Variants of a nanobody against a YwbE family protein

The target was a YwbE family protein, or possibly one domain of it, with this sequence: MRKKPEFHDRVQKVAERDGRQRSGICPGAKVKIVRKQDQATGRTTEGRVKEVLTRSTYHPHGIKVRLEDGTIGRVKDVC

The starting nanobody (VHH) was: QVQLQESGGGLVQPGGSLRLSCAASGFTFSSNNMYWVRQAPEKGLEWVSTISSSGSTTYYKDSVKGRFTVSRDNAKNTLYLQMNSLKPEDAAQYYCATIIRYDGALYFYRGQGTQVTVSS

Co-folded model of the target and the binder:
Amino acid sequence: MRKKPEFHDRVQKVAERDGRQRSGICPGAKVKIVRKQDQATGRTTEGRVKEVLTRSTYHPHGIKVRLEDGTIGRVKDVC
Amino acid sequence: QVQLQESGGGLVQPGGSLRLSCAASGFTFSSNNMYWVRQAPEKGLEWVSTISSSGSTTYYKDSVKGRFTVSRDNAKNTLYLQMNSLKPEDAAQYYCATIIRYDGALYFYRGQGTQVTVSS
């Protein structure tokens, strides 16, 4: 069972894990993305973030990233 | 209780070096990615580097590649940042951090930070 976070000035909820908030996504994070060609099916591709491409703090369809293998897509889940 | 404590900051001249350390406790250090982030005066928090849980993979902000090296010692629960060729733009409060998933959300944990000042 995961330990409940203690809330004080150095602990902060930063995102839902759904990939829509940039603050939850750093290079090195393990994520599932939806590639442009997979948008109709919703099929996901798993990998580690190399670069965050979306500049805004929020995107309704997910923050766009480049994975280590070069694959680009929008984050659907942060693992 | 998760605790992160940074140390090793100081005042250096441009071109100088510093080595930062971060002592970690209260969580399974070896199972978590670790991050270095920094905050300059009147600026937001800026990601600097990531190191994977095993230490096998590292990531750097473009402006620090080749100058900064992140490492970890999982036996000592300690994270490091070697900073070489320091520039005035690197001056900031440096924090070690981790992100922990709890329920459907992500929580950011950081220490108190250590100050790096670069001046001629």

Every structure and outcome here was computed, and none was measured. Numbering runs sequentially along each chain rather than by an antibody scheme.

The binder's CDR3 lay along a target strand, with backbone hydrogen bonds from Gly104, Leu106, Phe108 and framework Arg110 to the target stretch between Arg10 and Arg17. Binder Asn33, Tyr35, Trp47, Thr50 and Tyr59 gathered around a second patch, target Cys26 to Gly28. This design was the first baseline, and each mutant was built on and ranked against the best design so far.

S53E changed a CDR2 serine that had no consistent contact with the target. The modelled interaction got much stronger, and the mutant became the baseline. Glu53 formed salt bridges with target Lys30 and Arg48, so the gain probably came from placing an acid within reach of this basic pair.

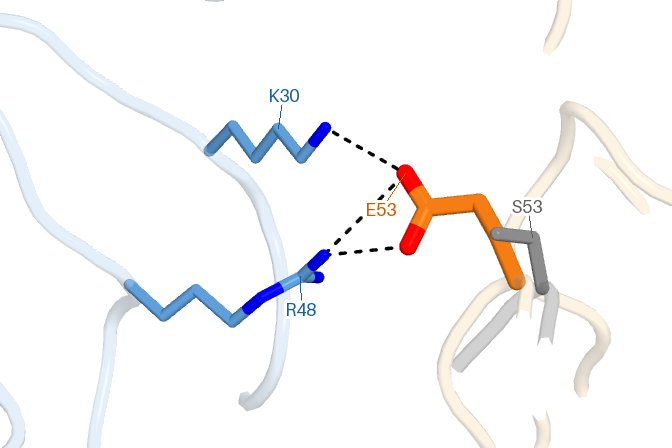
S53E beside target Lys30 and Arg48, with the old side chain gray, the new one orange and target residues blue. Each close-up shows one of several predicted models, with close polar atoms joined by dashes; some don't hold up in repeat predictions, and the text doesn't count them.

L106T/Y109I altered CDR3. Leu106 had backbone bonds to target Val14 and Ala15 and nestled against Arg17, Gly24 and Val78, while Tyr109 touched target Val11. This mutant was far inferior by the score and was dropped. Ile109 still touched Val11, but Thr106 held only Val14, and the backbone bond from binder Gly104 to target Arg17 disappeared. The short, polar threonine probably underfilled the leucine's site, although it was not tested alone.

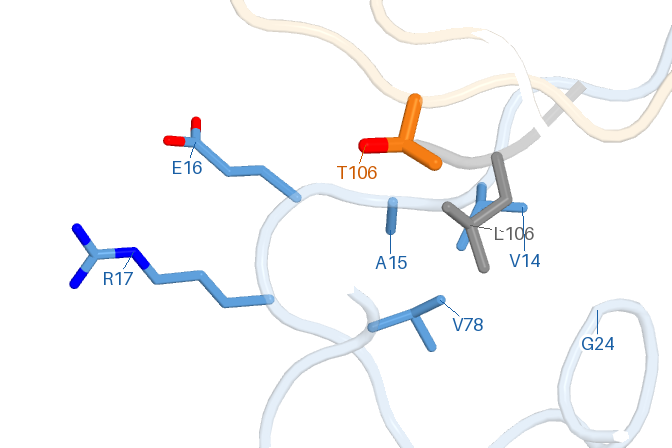
L106T among target Val14, Ala15, Arg17, Gly24 and Val78.

Y102D/G104E put acids into CDR3, where Tyr102 had no stable contact in this baseline and Gly104 bonded to the backbone of target Arg17. The score was essentially unchanged, and the baseline stayed. Asp102 gained a backbone hydrogen bond to Arg17, while Glu104 only grazed target Glu16 and Arg17. The new bond may have offset the lost one.

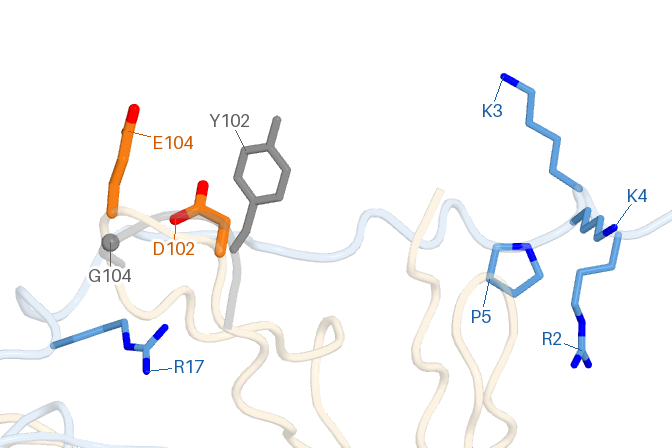
Y102D/G104E with target Arg2 to Pro5 and Arg17.

E53W replaced the CDR2 glutamate that paired with target Lys30 and Arg48. The modelled interaction became much weaker, so Glu53 was retained. The mutant could not be placed reliably on the target. Tryptophan cannot form salt bridges, and since the original serine had allowed a defined pose, its bulk may have done further harm.

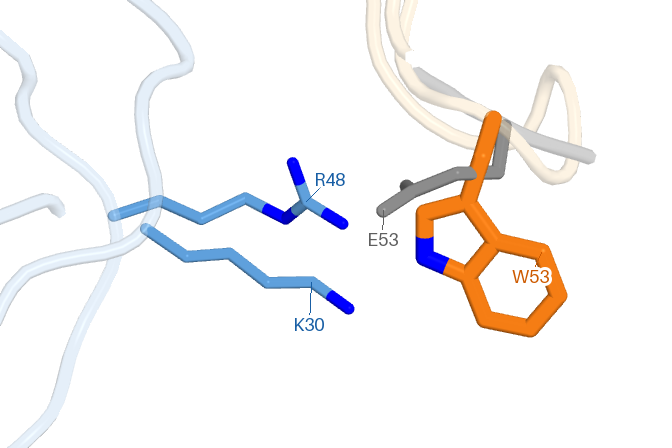
E53W laid onto the baseline pose, near target Lys30 and Arg48.

L106W enlarged the CDR3 leucine seated among target Arg17, Gly24 and Val78. The result was far inferior by the score and was set aside. No trustworthy arrangement of the complex emerged. Tryptophan is also hydrophobic, which suggested that its large, rigid ring did not fit the space.

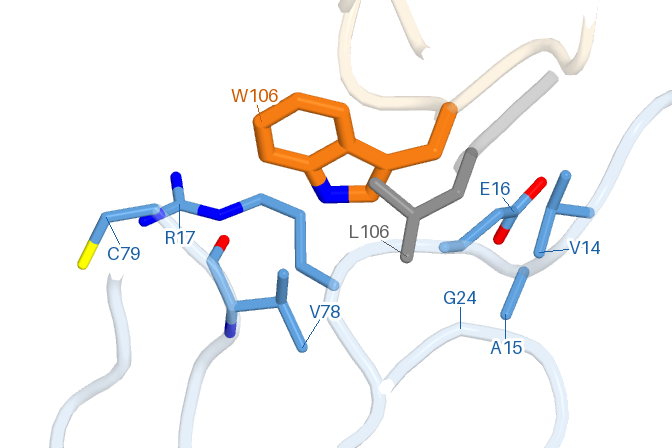
L106W with target Val14 to Arg17, Gly24, Val78 and Cys79.

S52T/F108I changed a CDR2 serine that brushed target Arg48 and a CDR3 phenylalanine that rested on target Val14 and bonded to the backbone of Gln12. The mutant was superior by the score, and both mutations were carried forward. Thr52 packed against Arg48, and Ile108 kept the old contacts while adding packing with Gln12. Binder Trp47 also reached target Cys26, and binder Tyr107 reached Gln12. Closer fit at either site could explain the gain, and the mutations were not separated.

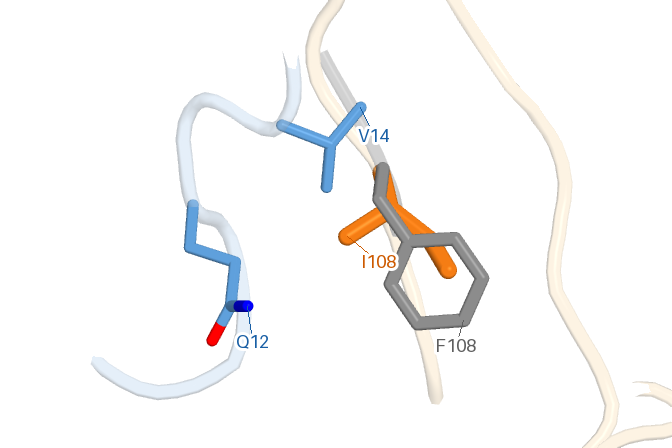
F108I beside target Gln12 and Val14.

N33E/L106M changed CDR1 Asn33, which hydrogen-bonded to target Arg48 and the Gly28 backbone, along with the CDR3 leucine against target Arg17, Gly24 and Val78. The modelled interaction weakened sharply, and neither mutation was kept. The pose was too uncertain to read contacts from. Glutamate may have been too long for the asparagine's bonds, or methionine a poor match for the leucine's site.

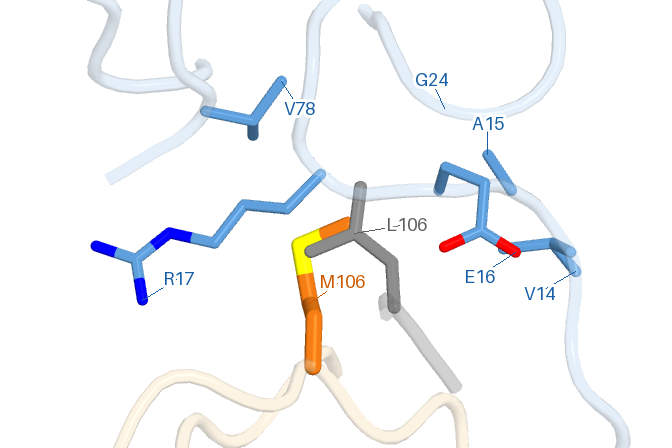
L106M laid onto the baseline pose, among target Val14 to Arg17, Gly24 and Val78.

I108M exchanged the CDR3 isoleucine that lay against target Gln12 and Val14. The modelled interaction got stronger, making this mutant the baseline. Met108 kept the Gln12 backbone bond and the Val14 contact. Farther off, binder Arg101 gained a salt bridge to target Asp77 and a hydrogen bond to the Val78 backbone. The flexible side chain may have let CDR3 settle differently, but the local contacts did not explain the gain.

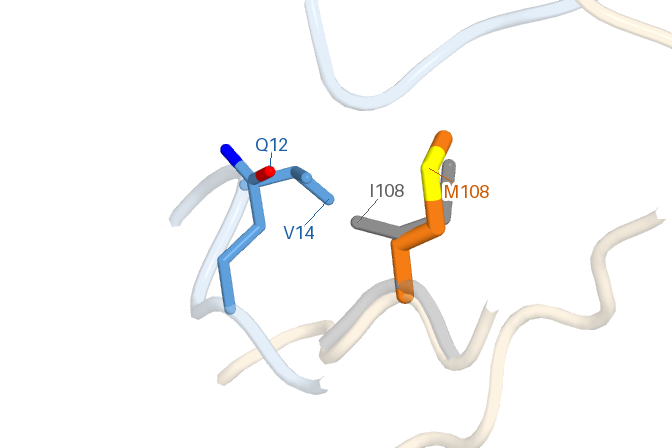
I108M beside target Gln12 and Val14.

M108R put a positive charge at the same position, where methionine touched target Val14. By the score it was far inferior, and methionine stayed. Arg108 kept the Gln12 backbone bond and reached the backbone of target Ser23. However, binder Gly104 lost its bond to target Arg17, and binder Leu106 came away from Arg17 and Gly24. Accommodating the arginine apparently unseated the neighbouring part of the loop.

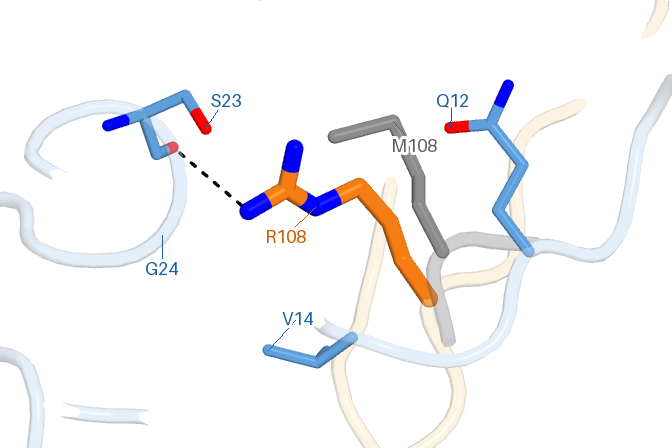
M108R with target Gln12, Val14, Ser23 and Gly24.

Y35K/Y59E replaced CDR1 Tyr35, which touched target Cys26, and CDR2 Tyr59, which covered target Pro27, Gly28 and Glu68 and hydrogen-bonded to the last. The modelled interaction got much weaker, and the pair was rejected. No dependable pose was found. Loss of aromatic packing and repulsion between Glu59 and target Glu68 were both plausible causes.

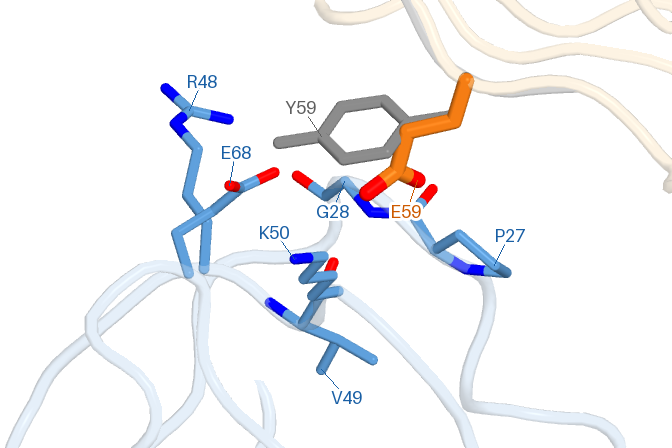
Y59E laid onto the baseline pose, near target Pro27, Gly28, Lys50 and Glu68.

T50Y changed a CDR2 threonine that sat against target Pro27 and hydrogen-bonded to its backbone. This mutant proved far inferior by the score and was not kept. Its placement on the target was uncertain. A tyrosine ring probably needed more room than this close contact allowed.

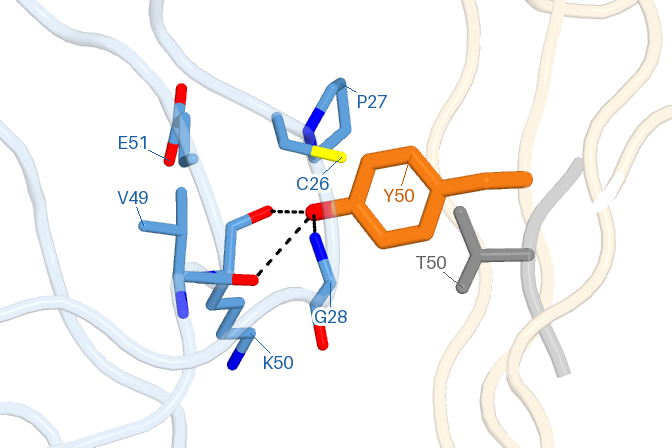
T50Y with target Cys26 to Gly28 and Val49 to Glu51.

R101T/Y109K returned to CDR3. Arg101 bonded to target Asp77 and Val78 and touched Cys79 and the like-charged Arg17, while Tyr109 lay on target Pro5 and Val11. The modelled interaction held about level, leaving the baseline in place. Thr101 touched only Arg17, and Lys109 only Val11. Relief of the repulsion with Arg17 may have balanced the lost bonds.

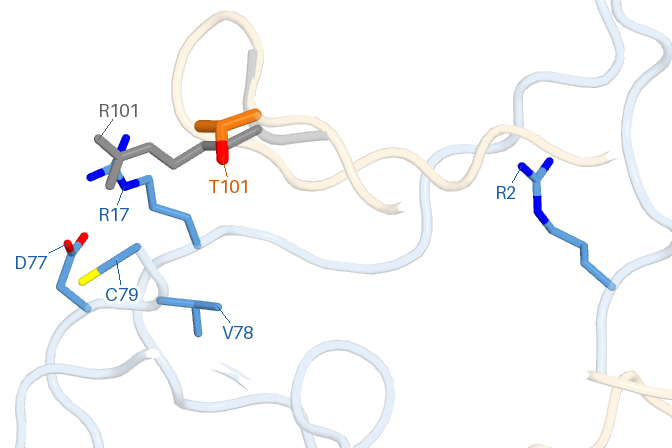
R101T with target Arg2, Arg17 and Asp77 to Cys79.

Y59V substituted the CDR2 tyrosine that spanned target Pro27, Gly28 and Glu68. The modelled interaction was much weaker, so the tyrosine remained. Val59 reached only Pro27, binder Trp47 lost target Cys26, and binder Arg101 lost its bonds to target Asp77 and Val78. A small hydrophobic group seemed unable to replace the reach of the ring and its hydroxyl.

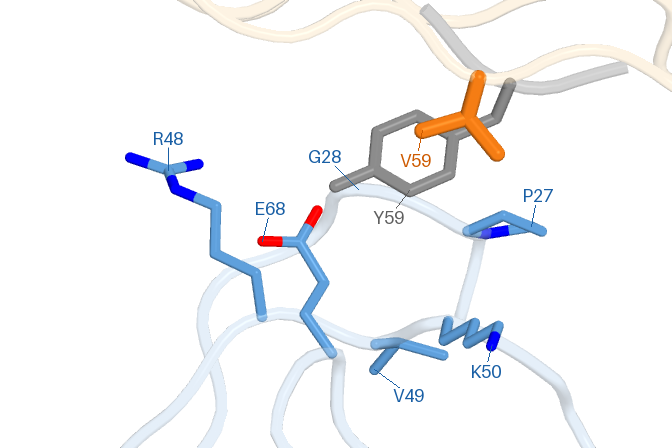
Y59V near target Pro27, Gly28 and Glu68.

Y109I, now alone, changed the CDR3 tyrosine resting on target Pro5 and Val11. It was comparable by the score and was not adopted. Ile109 kept Val11, and binder Ile100 took up contact with Pro5, perhaps in compensation, although binder Arg101 again lost its bonds. This result pointed to L106T as the main cause of the large drop with L106T/Y109I.

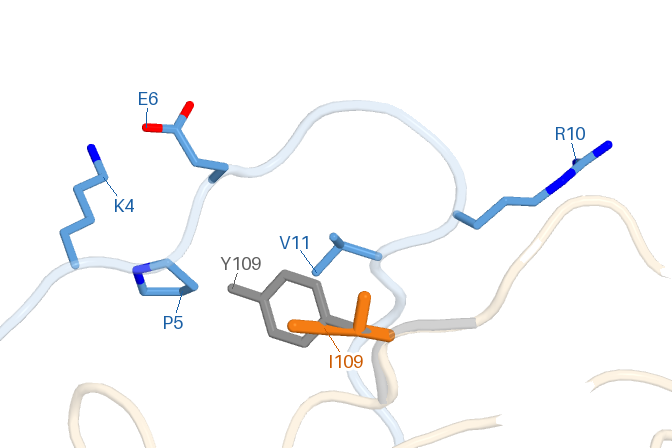
Y109I with target Lys4 to Glu6, Arg10 and Val11.

M108V shortened the CDR3 side chain lying on target Val14. The mutant was inferior by the score, and Met108 was retained. Val108 preserved both the Val14 contact and the Gln12 backbone bond, while binder Arg101 lost its salt bridge to target Asp77. That bridge had been lost without cost in other mutants, so valine's shorter reach or branched shape was a likelier cause.

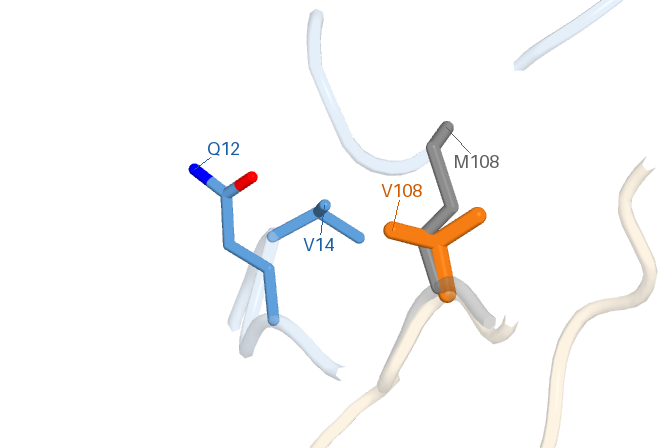
M108V beside target Gln12 and Val14.

L106R introduced a charge where the CDR3 leucine met target Arg17, Gly24 and Val78. The modelled interaction weakened greatly, and the mutation was discarded. Arg106 kept the backbone pairing and Val78 contact and added hydrogen bonds to the backbones of target Glu16, Arg17 and Ser23, but no longer packed against Arg17 or Gly24. Binder Thr52 and Arg101 also lost contacts. The new bonds probably did not repay the cost of enclosing a charge.

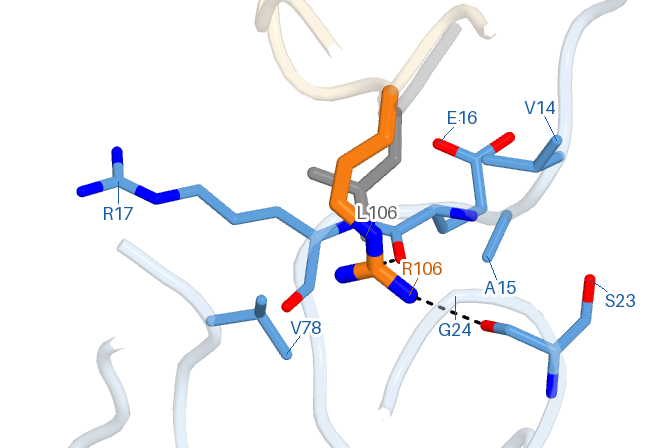
L106R among target Val14 to Arg17, Ser23, Gly24 and Val78.

A105D changed a CDR3 alanine that touched target Lys13. The score hardly moved, and the baseline stood. Asp105 formed a salt bridge with Lys13 but also came close to target Glu16, so attraction and repulsion may have cancelled.

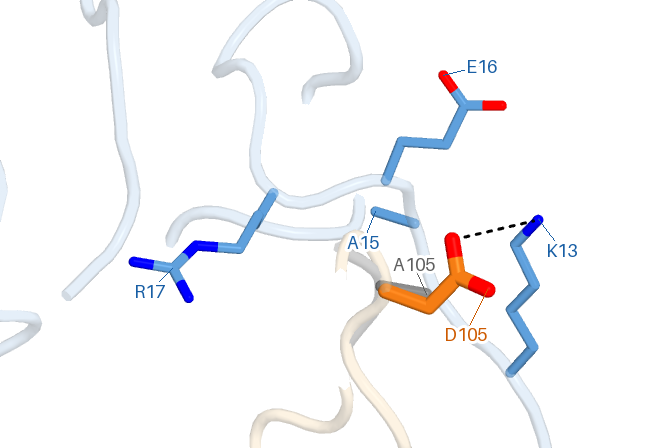
A105D with target Lys13 and Ala15 to Arg17.

A105Y placed an aromatic ring at that same contact with target Lys13. The modelled interaction was about as strong as before, and alanine stayed. Tyr105 lay against both Lys13 and target Glu16. The position was probably open enough to accept bulk without benefiting from it.

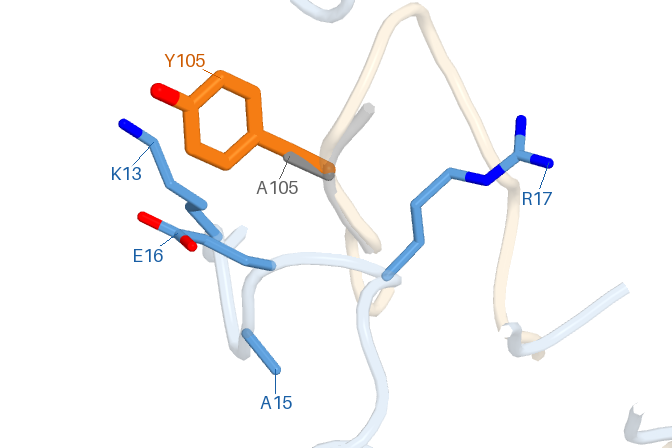
A105Y with target Lys13 and Ala15 to Arg17.

Y107L replaced a CDR3 tyrosine in contact with target Phe7, Val11 and Lys13. The mutant was on a par with the baseline by the score and was not carried forward. Leu107 lost Val11 but kept Phe7 and Lys13, suggesting that an aliphatic side chain supplied most of the useful packing.

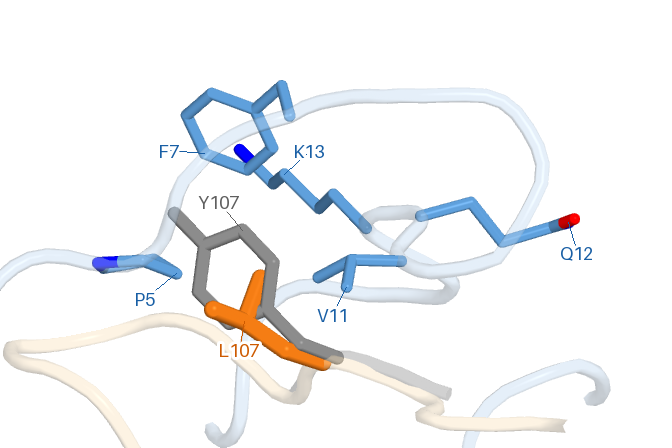
Y107L with target Pro5, Phe7 and Val11 to Lys13.

The best design overall was S52T/S53E/F108M. It was far superior to the start by the score, and its interface was predicted with confidence. Its sequence was: QVQLQESGGGLVQPGGSLRLSCAASGFTFSSNNMYWVRQAPEKGLEWVSTITESGSTTYYKDSVKGRFTVSRDNAKNTLYLQMNSLKPEDAAQYYCATIIRYDGALYMYRGQGTQVTVSS

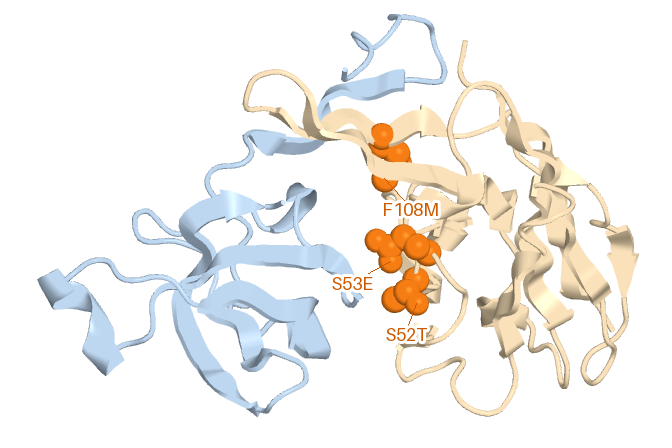
The final complex, with the target pale blue, the binder pale orange and side chains that differ from the start as orange spheres.

Taken together, the predictions favored a CDR3 whose backbone paired with the target between Arg10 and Arg17, supported by well-fitted hydrophobic side chains. Binder position 106 did best with leucine: tryptophan and arginine were far worse, as were double mutants containing threonine or methionine. At 108, methionine ranked above isoleucine and valine, and far above arginine.

On the second patch, the predictions favored glutamate at binder position 53, facing target Lys30 and Arg48, with the Arg48 salt bridge persisting in the final model. They also favored a compact threonine at 50 against target Pro27 and a tyrosine at 59 reaching target Glu68. Binder Asn33, Tyr35 and Thr52 belonged to the best design, but their separate contributions were not established.

Binder positions 101, 102, 104, 105, 107 and 109 tolerated the substitutions tried without clear gain. The changes to avoid, by these predictions, were large rings at 50, 53 or 106, a small side chain at 59, and arginine at the hydrophobic positions 106 and 108, even where it added hydrogen bonds.